User: What chemical problem does a binder face on region 4 of this sigma factor 70 protein from the Patescibacteria group?

The target: MTNLDKAISILPEHYRKVLELRFDKKFTIHETAEYMNLEMVAVRNLQYRALKELNQVLAELHRANAISKKYS

The starting minibinder: MKKKITLEDFEKAKEELLEVAKILGKSPDRAEAKAEFQKAMFEFSEVFDELIDQAIEAGLGNSPELMQVMASYLEAGDQANYYFYEANQ

Predicted starting complex, target first:
């Protein structure tokens, strides 16, 4: 299991949903917009915020791993 | 037939966005500049989205290279926002 999979799984629901549709379901932005009943611009804004949160979570996971290695 | 987006295309789009953000950040007509800035951000995001689509189609959805592109996309967005909204305050 990758850090990416872990990080997506713990995001708030709306962020997790858009990333799952894009990465797991391989939906384009257009297909995601149709599925979520949102405008494409709204999906892109949501994706941008989701990616920012994802990047923050990835950074936290990397810090937690470094701490764990120090004390294991 | 579908045109492939390269990493070079992404880097060019990023450089263009940042230059446009700097120019528009100095524009006195803030409403017009904001509309143009949002359009530039949208167009840059289209390039990023196509590159992501290509990577996912190729089975590279969790590759280190894609993670670097995602990080670069986020950094570019933050930098562009800084140039447009904050650098000239």
């Amino acid at each position: 299991m990758t850090n990416l999979d872990k990080a997506i799984s713990i995001l708030p629901e709306h962020y997790r949903k858009v990333l799952e549709l894009r990465f797991d379901k391989k939906f384009t932005i257009h297909e995601t917009a149709e599925y979520m009943n949102l405008e494409m611009v709204a999906v892109r804004n949501l994706q941008y915020r989701a990616l920012k949160e994802l990047n923050q979570v990835l950074a936290e996971l990397h810090r937690a791993n470094a701490i764990s290695k120090k004390y294991s | 037939m579908k045109k492939k987006i390269t990493l070079e295309d992404f880097e060019k789009a990023k450089e263009e966005l940042l230059e446009v953000a700097k120019i528009l950040g100095k524009s006195p007509d803030r409403a017009e500049a904001k509309a143009e800035f949002q359009k530039a951000m949208f167009e840059f995001s289209e390039v990023f989205d196509e590159l992501i689509d290509q990577a996912i189609e190729a089975g590279l959805g969790n590759s280190p290279e894609l993670m670097q592109v995602m990080a670069s996309y986020l950094e570019a967005g933050d930098q562009a926002n800084y140039y447009f909204y904050e650098a000239n305050q």

Reply: The site is largely helical and mixes greasy side chains with arginines and lysines, so a binder must cover nonpolar surface while accommodating charges that are costly to bury. All structures and outcomes here are computed, with each sequence change judged from a model of the complex. Substitutions are always in the binder, and each mutant is compared with the template, the best design so far.

User: Phe48, in the binder's second helix, rests on the target's Leu51. What does Phe48Tyr do?

Reply: It is predicted to weaken binding. The mutant has no reliable placement on the target; perhaps the added hydroxyl is poorly accommodated beside a leucine.

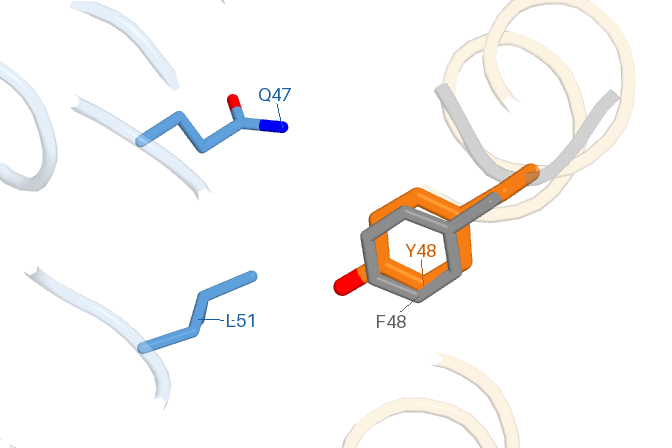
Phe48Tyr near the target's Gln47 and Leu51, with the old side chain gray, the new one orange and target residues blue. Only one of the repeated predictions is pictured each time, with dashes for its possible hydrogen bonds; the text follows the consensus of the predictions, so the two can differ.

User: Tyr73, in the third helix, lies against the target's Tyr48 and Leu51. What about Tyr73Trp?

Reply: The calculation disfavors it. No dependable pose emerges, and the larger indole may not fit the space that tyrosine occupies.

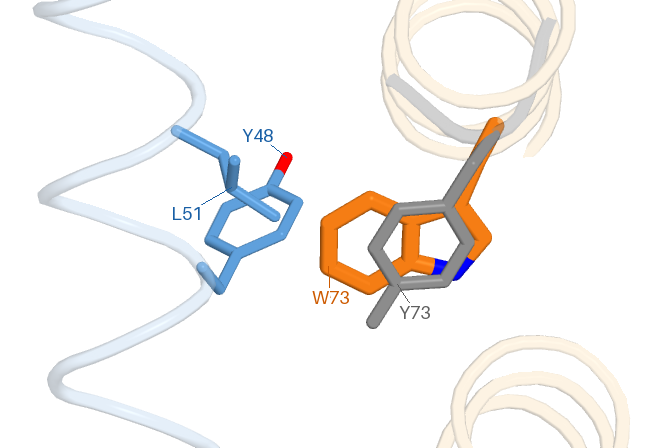
Tyr73Trp with the target's Tyr48 and Leu51.

User: Phe42, in the second helix, leans on the target's Arg44. How does Phe42Tyr fare?

Reply: Predicted binding is essentially unchanged. The tyrosine makes no consistent target contact, which suggests that this template depends little on that ring. Phe42 stays.

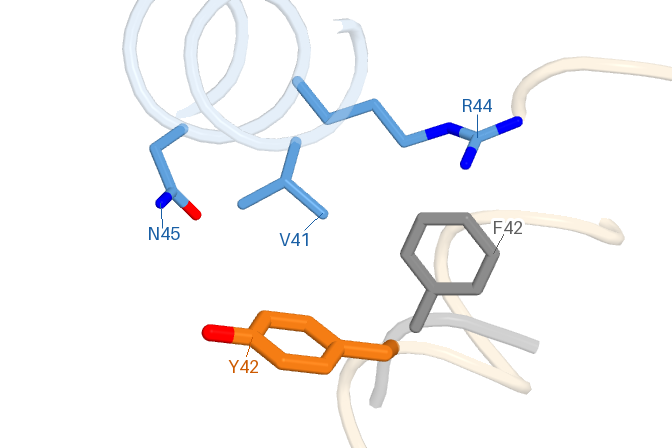
Phe42Tyr with the target's Val41, Arg44 and Asn45.

User: Take Ile56Arg/Met67Phe/Leu74Val. Ile56, in the second helix, touches the target's Phe23 and Lys26. In the third, Met67 meets the target's Leu4, and Leu74 its Tyr48, Leu51, Lys52 and Asn55.

Reply: Together they are predicted to be damaging. The complex is too uncertain to read new contacts from, and no single substitution can be blamed.

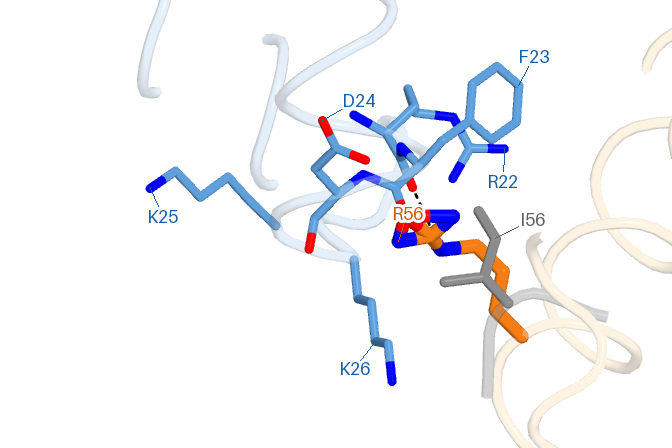
Ile56Arg beside the target's Arg22, Phe23 and Lys26.

User: Asp49, in the second helix, forms salt bridges with the target's Arg22 and Arg44, hydrogen-bonds to its Gln47 and touches its Ile29. And Asp49Gln?

Reply: Predicted binding is weaker, with no trustworthy pose. Glutamine's extra length may crowd this polar spot, although the mutant cannot separate length from loss of charge.

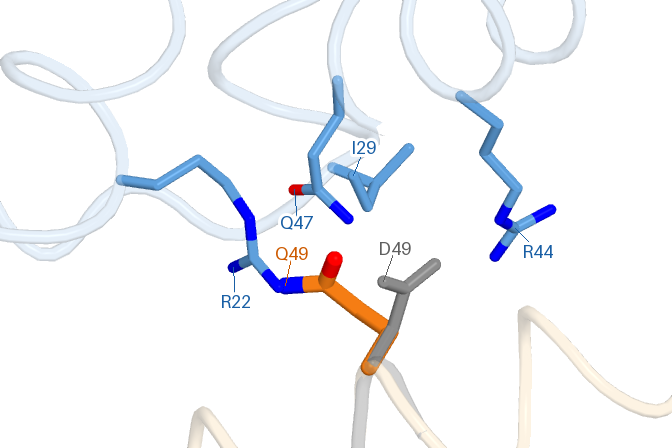
Asp49Gln laid onto the template's pose, with the target's Arg22, Ile29, Arg44 and Gln47.

User: What does Ile56Trp do, where the isoleucine sits against the target's Phe23 and Lys26?

Reply: It is disfavored by the calculation. The binder finds no convincing position, possibly because a broad, rigid ring cannot reproduce the isoleucine's fit.

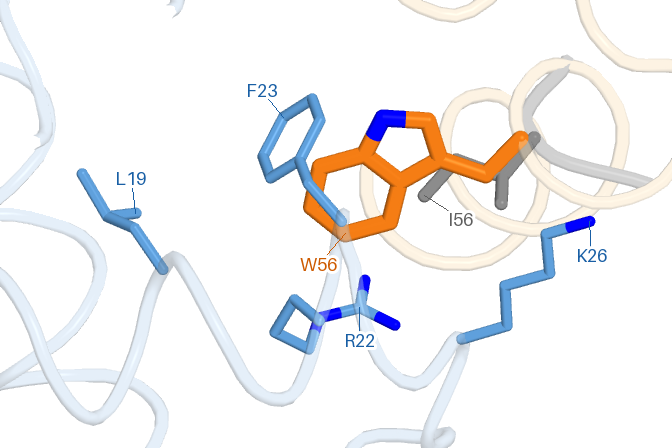
Ile56Trp laid onto the template's pose, with the target's Leu19, Arg22, Phe23 and Lys26.

User: Gly61, in a binder loop, only grazes the target's Leu4 and Phe23. What about Gly61Ala?

Reply: It is predicted to be tolerated, without a gain, so glycine stays. Alanine grazes the same residues, apparently adding little. Elsewhere, the binder's Asp78 loses its hydrogen bond to the target's Tyr48.

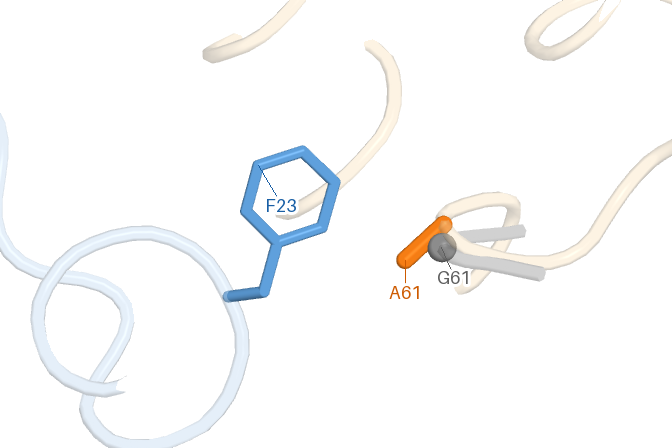
Gly61Ala near the target's Phe23.

User: How does Ile56Ala affect that position's contact with the target's Phe23 and Lys26?

Reply: Predicted binding is reduced, and the pose becomes uncertain. A methyl group probably leaves unfilled space that isoleucine occupies.

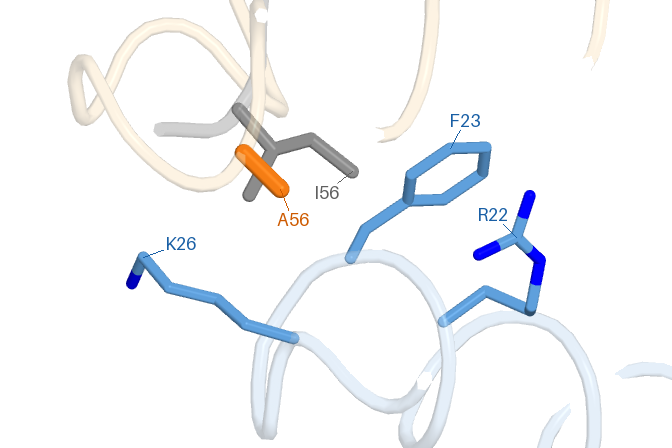
Ile56Ala with the target's Arg22, Phe23 and Lys26.

User: And Ile56Phe, against the same target residues?

Reply: This is predicted to weaken binding, again without a well-defined complex. Since both smaller and aromatic replacements lose ground, shape seems to matter here beyond hydrophobicity.

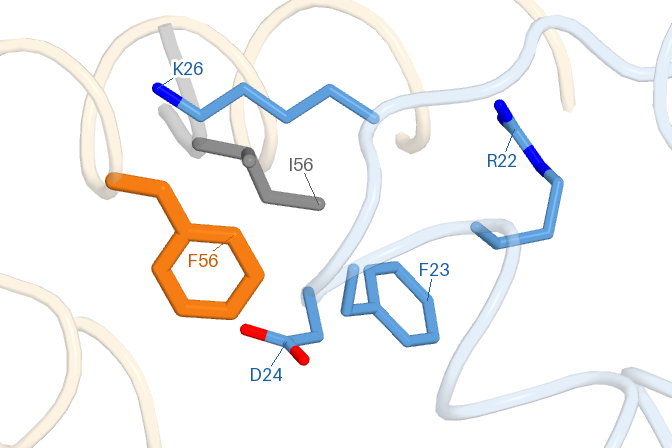
Ile56Phe with the target's Arg22, Phe23, Asp24 and Lys26.

User: Consider Asn62Asp/Leu74Val/Gly77Val. Asn62, in the loop, touches the target's Leu4. In the third helix, Leu74 contacts the target's Tyr48, Leu51, Lys52 and Asn55, while Gly77 scarcely reaches its Tyr48.

Reply: Predicted binding is much stronger, and this mutant becomes the template. Asp62 only brushes the target's Leu4, Val74 keeps contact with its Leu51 and Lys52, and Val77 now rests on its Tyr48. Trimming one side chain while enlarging a neighbor may give a more complementary helix face, but the credit belongs to the set. Leu74Val also appears in the earlier damaging combination, so its own effect is unclear.

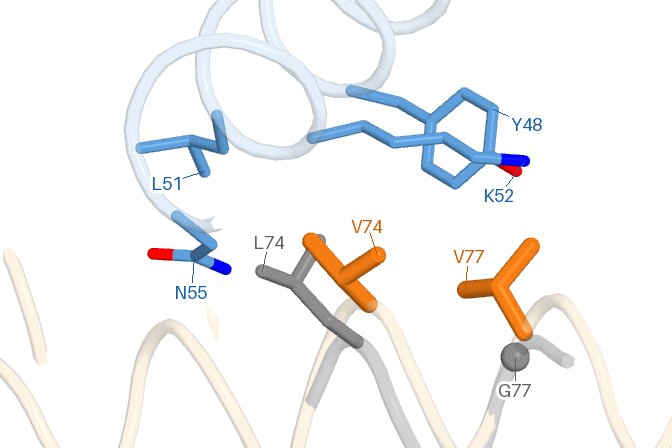
Leu74Val and Gly77Val with the target's Tyr48, Leu51, Lys52 and Asn55.

User: Asp53, in the second helix, has a salt bridge to the target's Arg22. What does Asp53Ile do?

Reply: It is predicted to be advantageous and is carried forward. Ile53 settles against the target's Phe23 and Lys26, where covering a ring and a lysine's hydrocarbon stem plausibly outweighs the lost ion pair.

The interface also shifts. The binder's Gln38 hydrogen-bonds to the target's Arg44, Met41 lies against that arginine, and Phe42 reaches the target's Met40. Meanwhile, Asp49 loses the target's Ile29 and its salt bridge to Arg44, and Ile56 eases away from the target's Phe23.

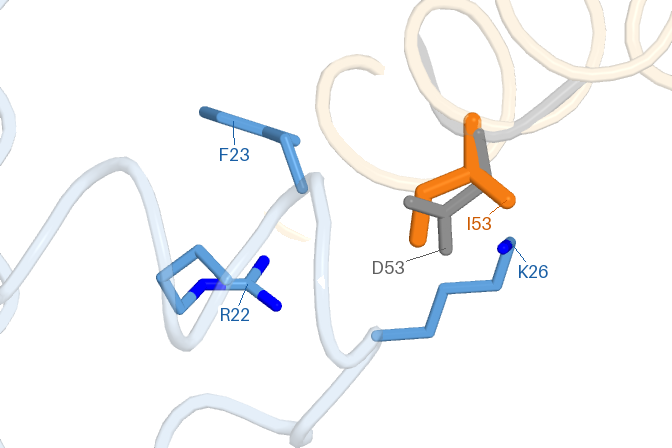
Asp53Ile with the target's Arg22, Phe23 and Lys26, the old binder laid onto the new pose.

User: What about Phe42His/Phe48Ile/Val74Ser? Phe42 now covers the target's Met40, Val41 and Arg44, Phe48 its Leu51, and Val74 its Tyr48, Leu51 and Lys52.

Reply: The calculation strongly disfavors this mutant, and gives no reliable pose. Losing nonpolar surface in several places is a plausible cause, though the individual shares are unknown.

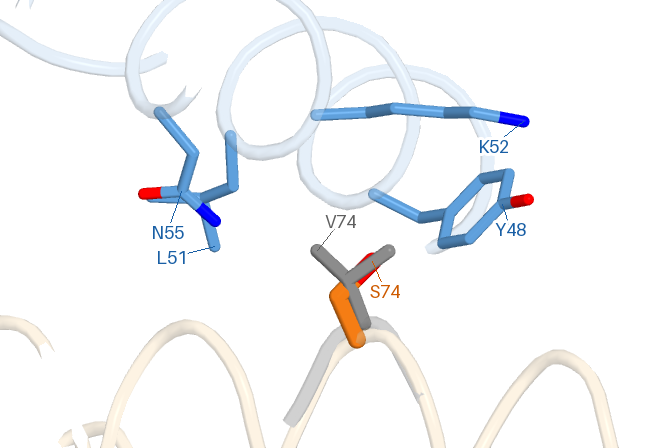
Val74Ser laid onto the template's pose, with the target's Tyr48, Leu51, Lys52 and Asn55.

User: Ile56 now has just a glancing contact with the target's Phe23. How does Ile56Lys fare?

Reply: Predicted binding is greatly reduced. Lysine touches the target's Leu4 and forms salt bridges with its Asp5 and Asp24, but the binder's Gln38 and Met41 lose the target's Arg44, and Phe42 loses its Met40. Isoleucine may help seat the whole helix, in a way that new ion pairs cannot replace.

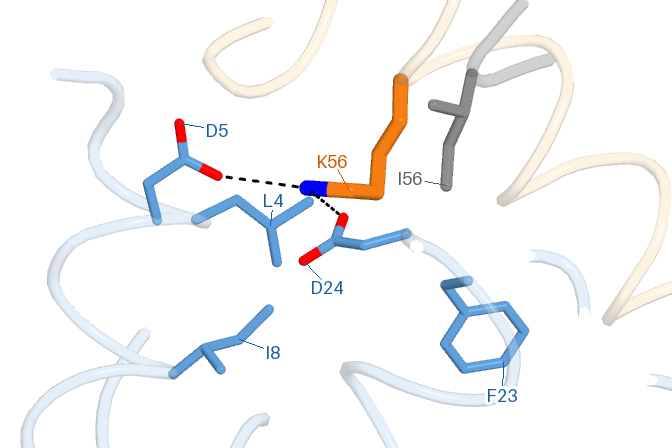
Ile56Lys with the target's Leu4, Asp5, Phe23 and Asp24.

User: Take Phe42Ala/Ile56Val/Asp78Glu. Phe42 lies on the target's Met40, Val41 and Arg44, and Ile56 skims its Phe23. Asp78, in the third helix, touches and hydrogen-bonds to the target's Tyr48.

Reply: The combination is predicted to be very damaging. Ala42 hardly reaches the target's Arg44, which the binder's Gln38 and Met41 also release. Val56 skims the target's Phe23 and Lys26, while Glu78 keeps its Tyr48 contacts and adds a salt bridge to the target's Lys52. Lost packing may outweigh that gain, but no substitution is isolated.

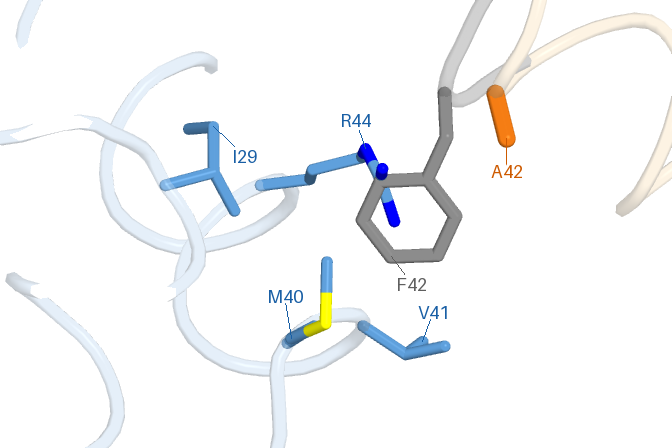
Phe42Ala with the target's Ile29, Met40, Val41 and Arg44.

User: Glu57, in the second helix, lies against the target's Lys26. What does Glu57Tyr do?

Reply: Predicted binding is far weaker, and no credible pose remains. A bulky, neutral ring probably suits the lysine's surroundings less well than a carboxylate does.

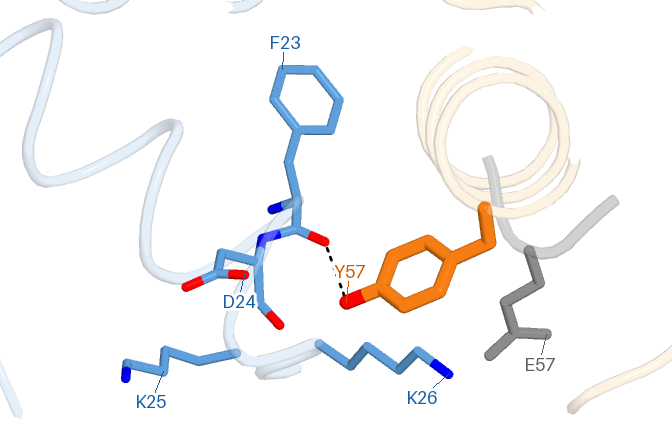
Glu57Tyr with the target's Phe23, Asp24, Lys25 and Lys26.

User: And Ile53Tyr, where the isoleucine covers the target's Phe23 and Lys26?

Reply: It is disfavored by the calculation. Tyrosine keeps those contacts, lies against the target's Arg22, and hydrogen-bonds to that residue and to the target backbone at Arg22 and Phe27. The binder's Asp49 stops packing against that arginine. The contacts do not readily explain the decline, though a compact nonpolar group may simply fit better.

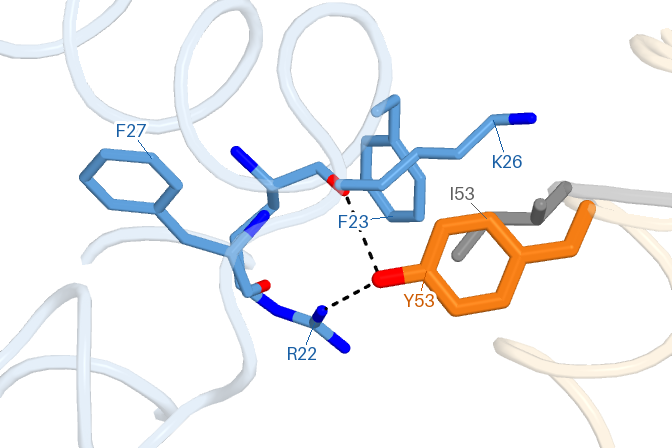
Ile53Tyr with the target's Arg22, Phe23, Lys26 and Phe27.

User: What about Glu57Asp, at the glutamate resting on the target's Lys26?

Reply: Predicted binding is improved, and Asp57 joins the template. It forms a salt bridge with that lysine. The charge is the same, so the shorter side chain probably positions it better.

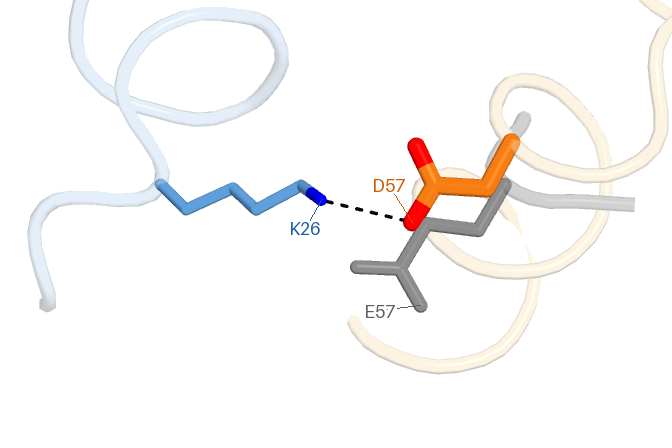
Glu57Asp with the target's Lys26.

User: Asp49 now touches the target's Arg22 and Phe23, pairs with that arginine's charge and hydrogen-bonds to the target's Gln47. How does Asp49Ser fare?

Reply: It is predicted to strengthen binding and is kept. Serine hydrogen-bonds to the target's Arg22 and Gln47. The binder's Glu46 picks up the salt bridge to that arginine, Ser45 hydrogen-bonds to the glutamine, and Phe42 reaches the target's Ile29. Taken with the glutamine mutant, this suggests that small size and hydrogen bonding matter more than charge at position 49.

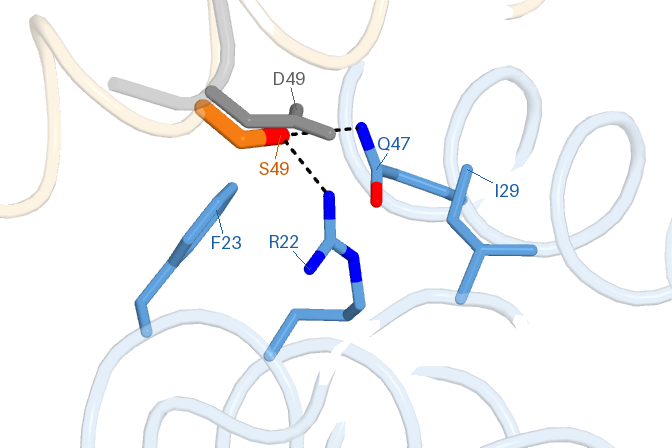
Asp49Ser with the target's Arg22, Phe23, Ile29 and Gln47.

User: Val77 sits on the target's Tyr48. What does Val77Ala do?

Reply: The calculation disfavors it, so valine stays. Alanine still touches the ring but presumably covers less of it, which supports a contribution from Val77 in the earlier combination.

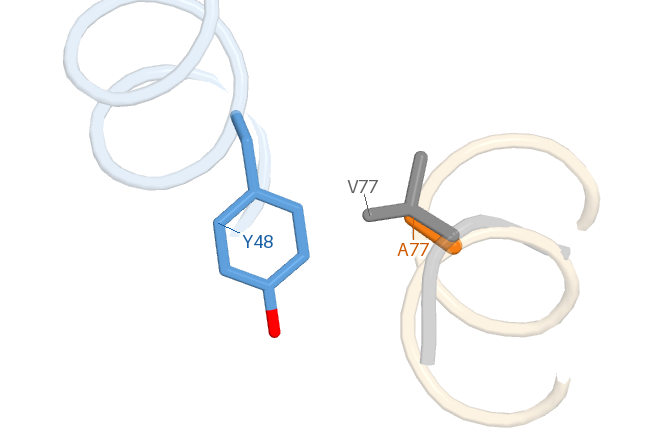
Val77Ala with the target's Tyr48.

User: Which design comes out best overall?

Reply: The one carrying Asp49Ser/Asp53Ile/Glu57Asp/Asn62Asp/Leu74Val/Gly77Val. Its predicted binding is much stronger than the starting design's, and its interface is modelled with confidence.

Its sequence: MKKKITLEDFEKAKEELLEVAKILGKSPDRAEAKAEFQKAMFEFSEVFSELIIQAIDAGLGDSPELMQVMASYVEAVDQANYYFYEANQ

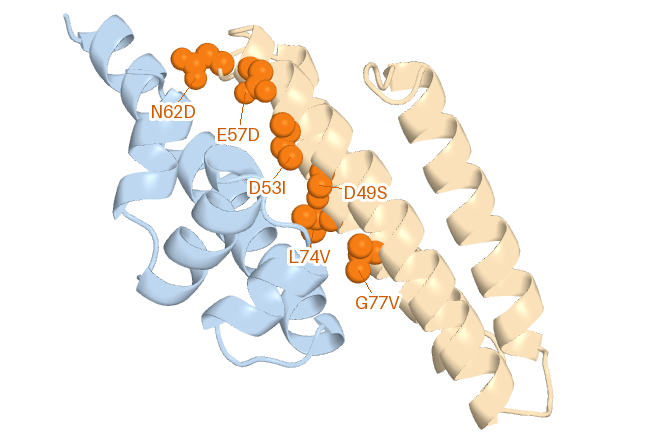
The whole final complex, with the target pale blue, the binder pale orange and side chains that differ from the start as orange spheres.

User: What does this target want from a binder?

Reply: The predictions favor closely fitted nonpolar side chains around the target's Tyr48 and Leu51, supplied by the binder's Phe48, Tyr73, Val74 and Val77, with Asp78 hydrogen-bonding to the target's tyrosine. They favor isoleucine at binder position 53, against the target's Phe23 and Lys26, and at 56, which ends up on its Leu4. The binder's Phe42 spans the target's Ile29, Met40, Val41 and Arg44, although its individual importance is unsettled.

Among polar groups, the calculation favors short ones: Ser49 between the target's Arg22 and Gln47, with the binder's Glu46 supplying the charge, and Asp57 beside the target's Lys26. In the final model, the binder's Asp62 also hydrogen-bonds to the target backbone at Asn3 and Leu4.

The predictions argue against tyrosine at binder positions 48, 53 and 57, tryptophan at 73, glutamine at 49, alanine at 77, and small, aromatic or positively charged replacements at 56. Added salt bridges or hydrogen bonds do not ensure stronger predicted binding, especially when they come at the cost of packing elsewhere.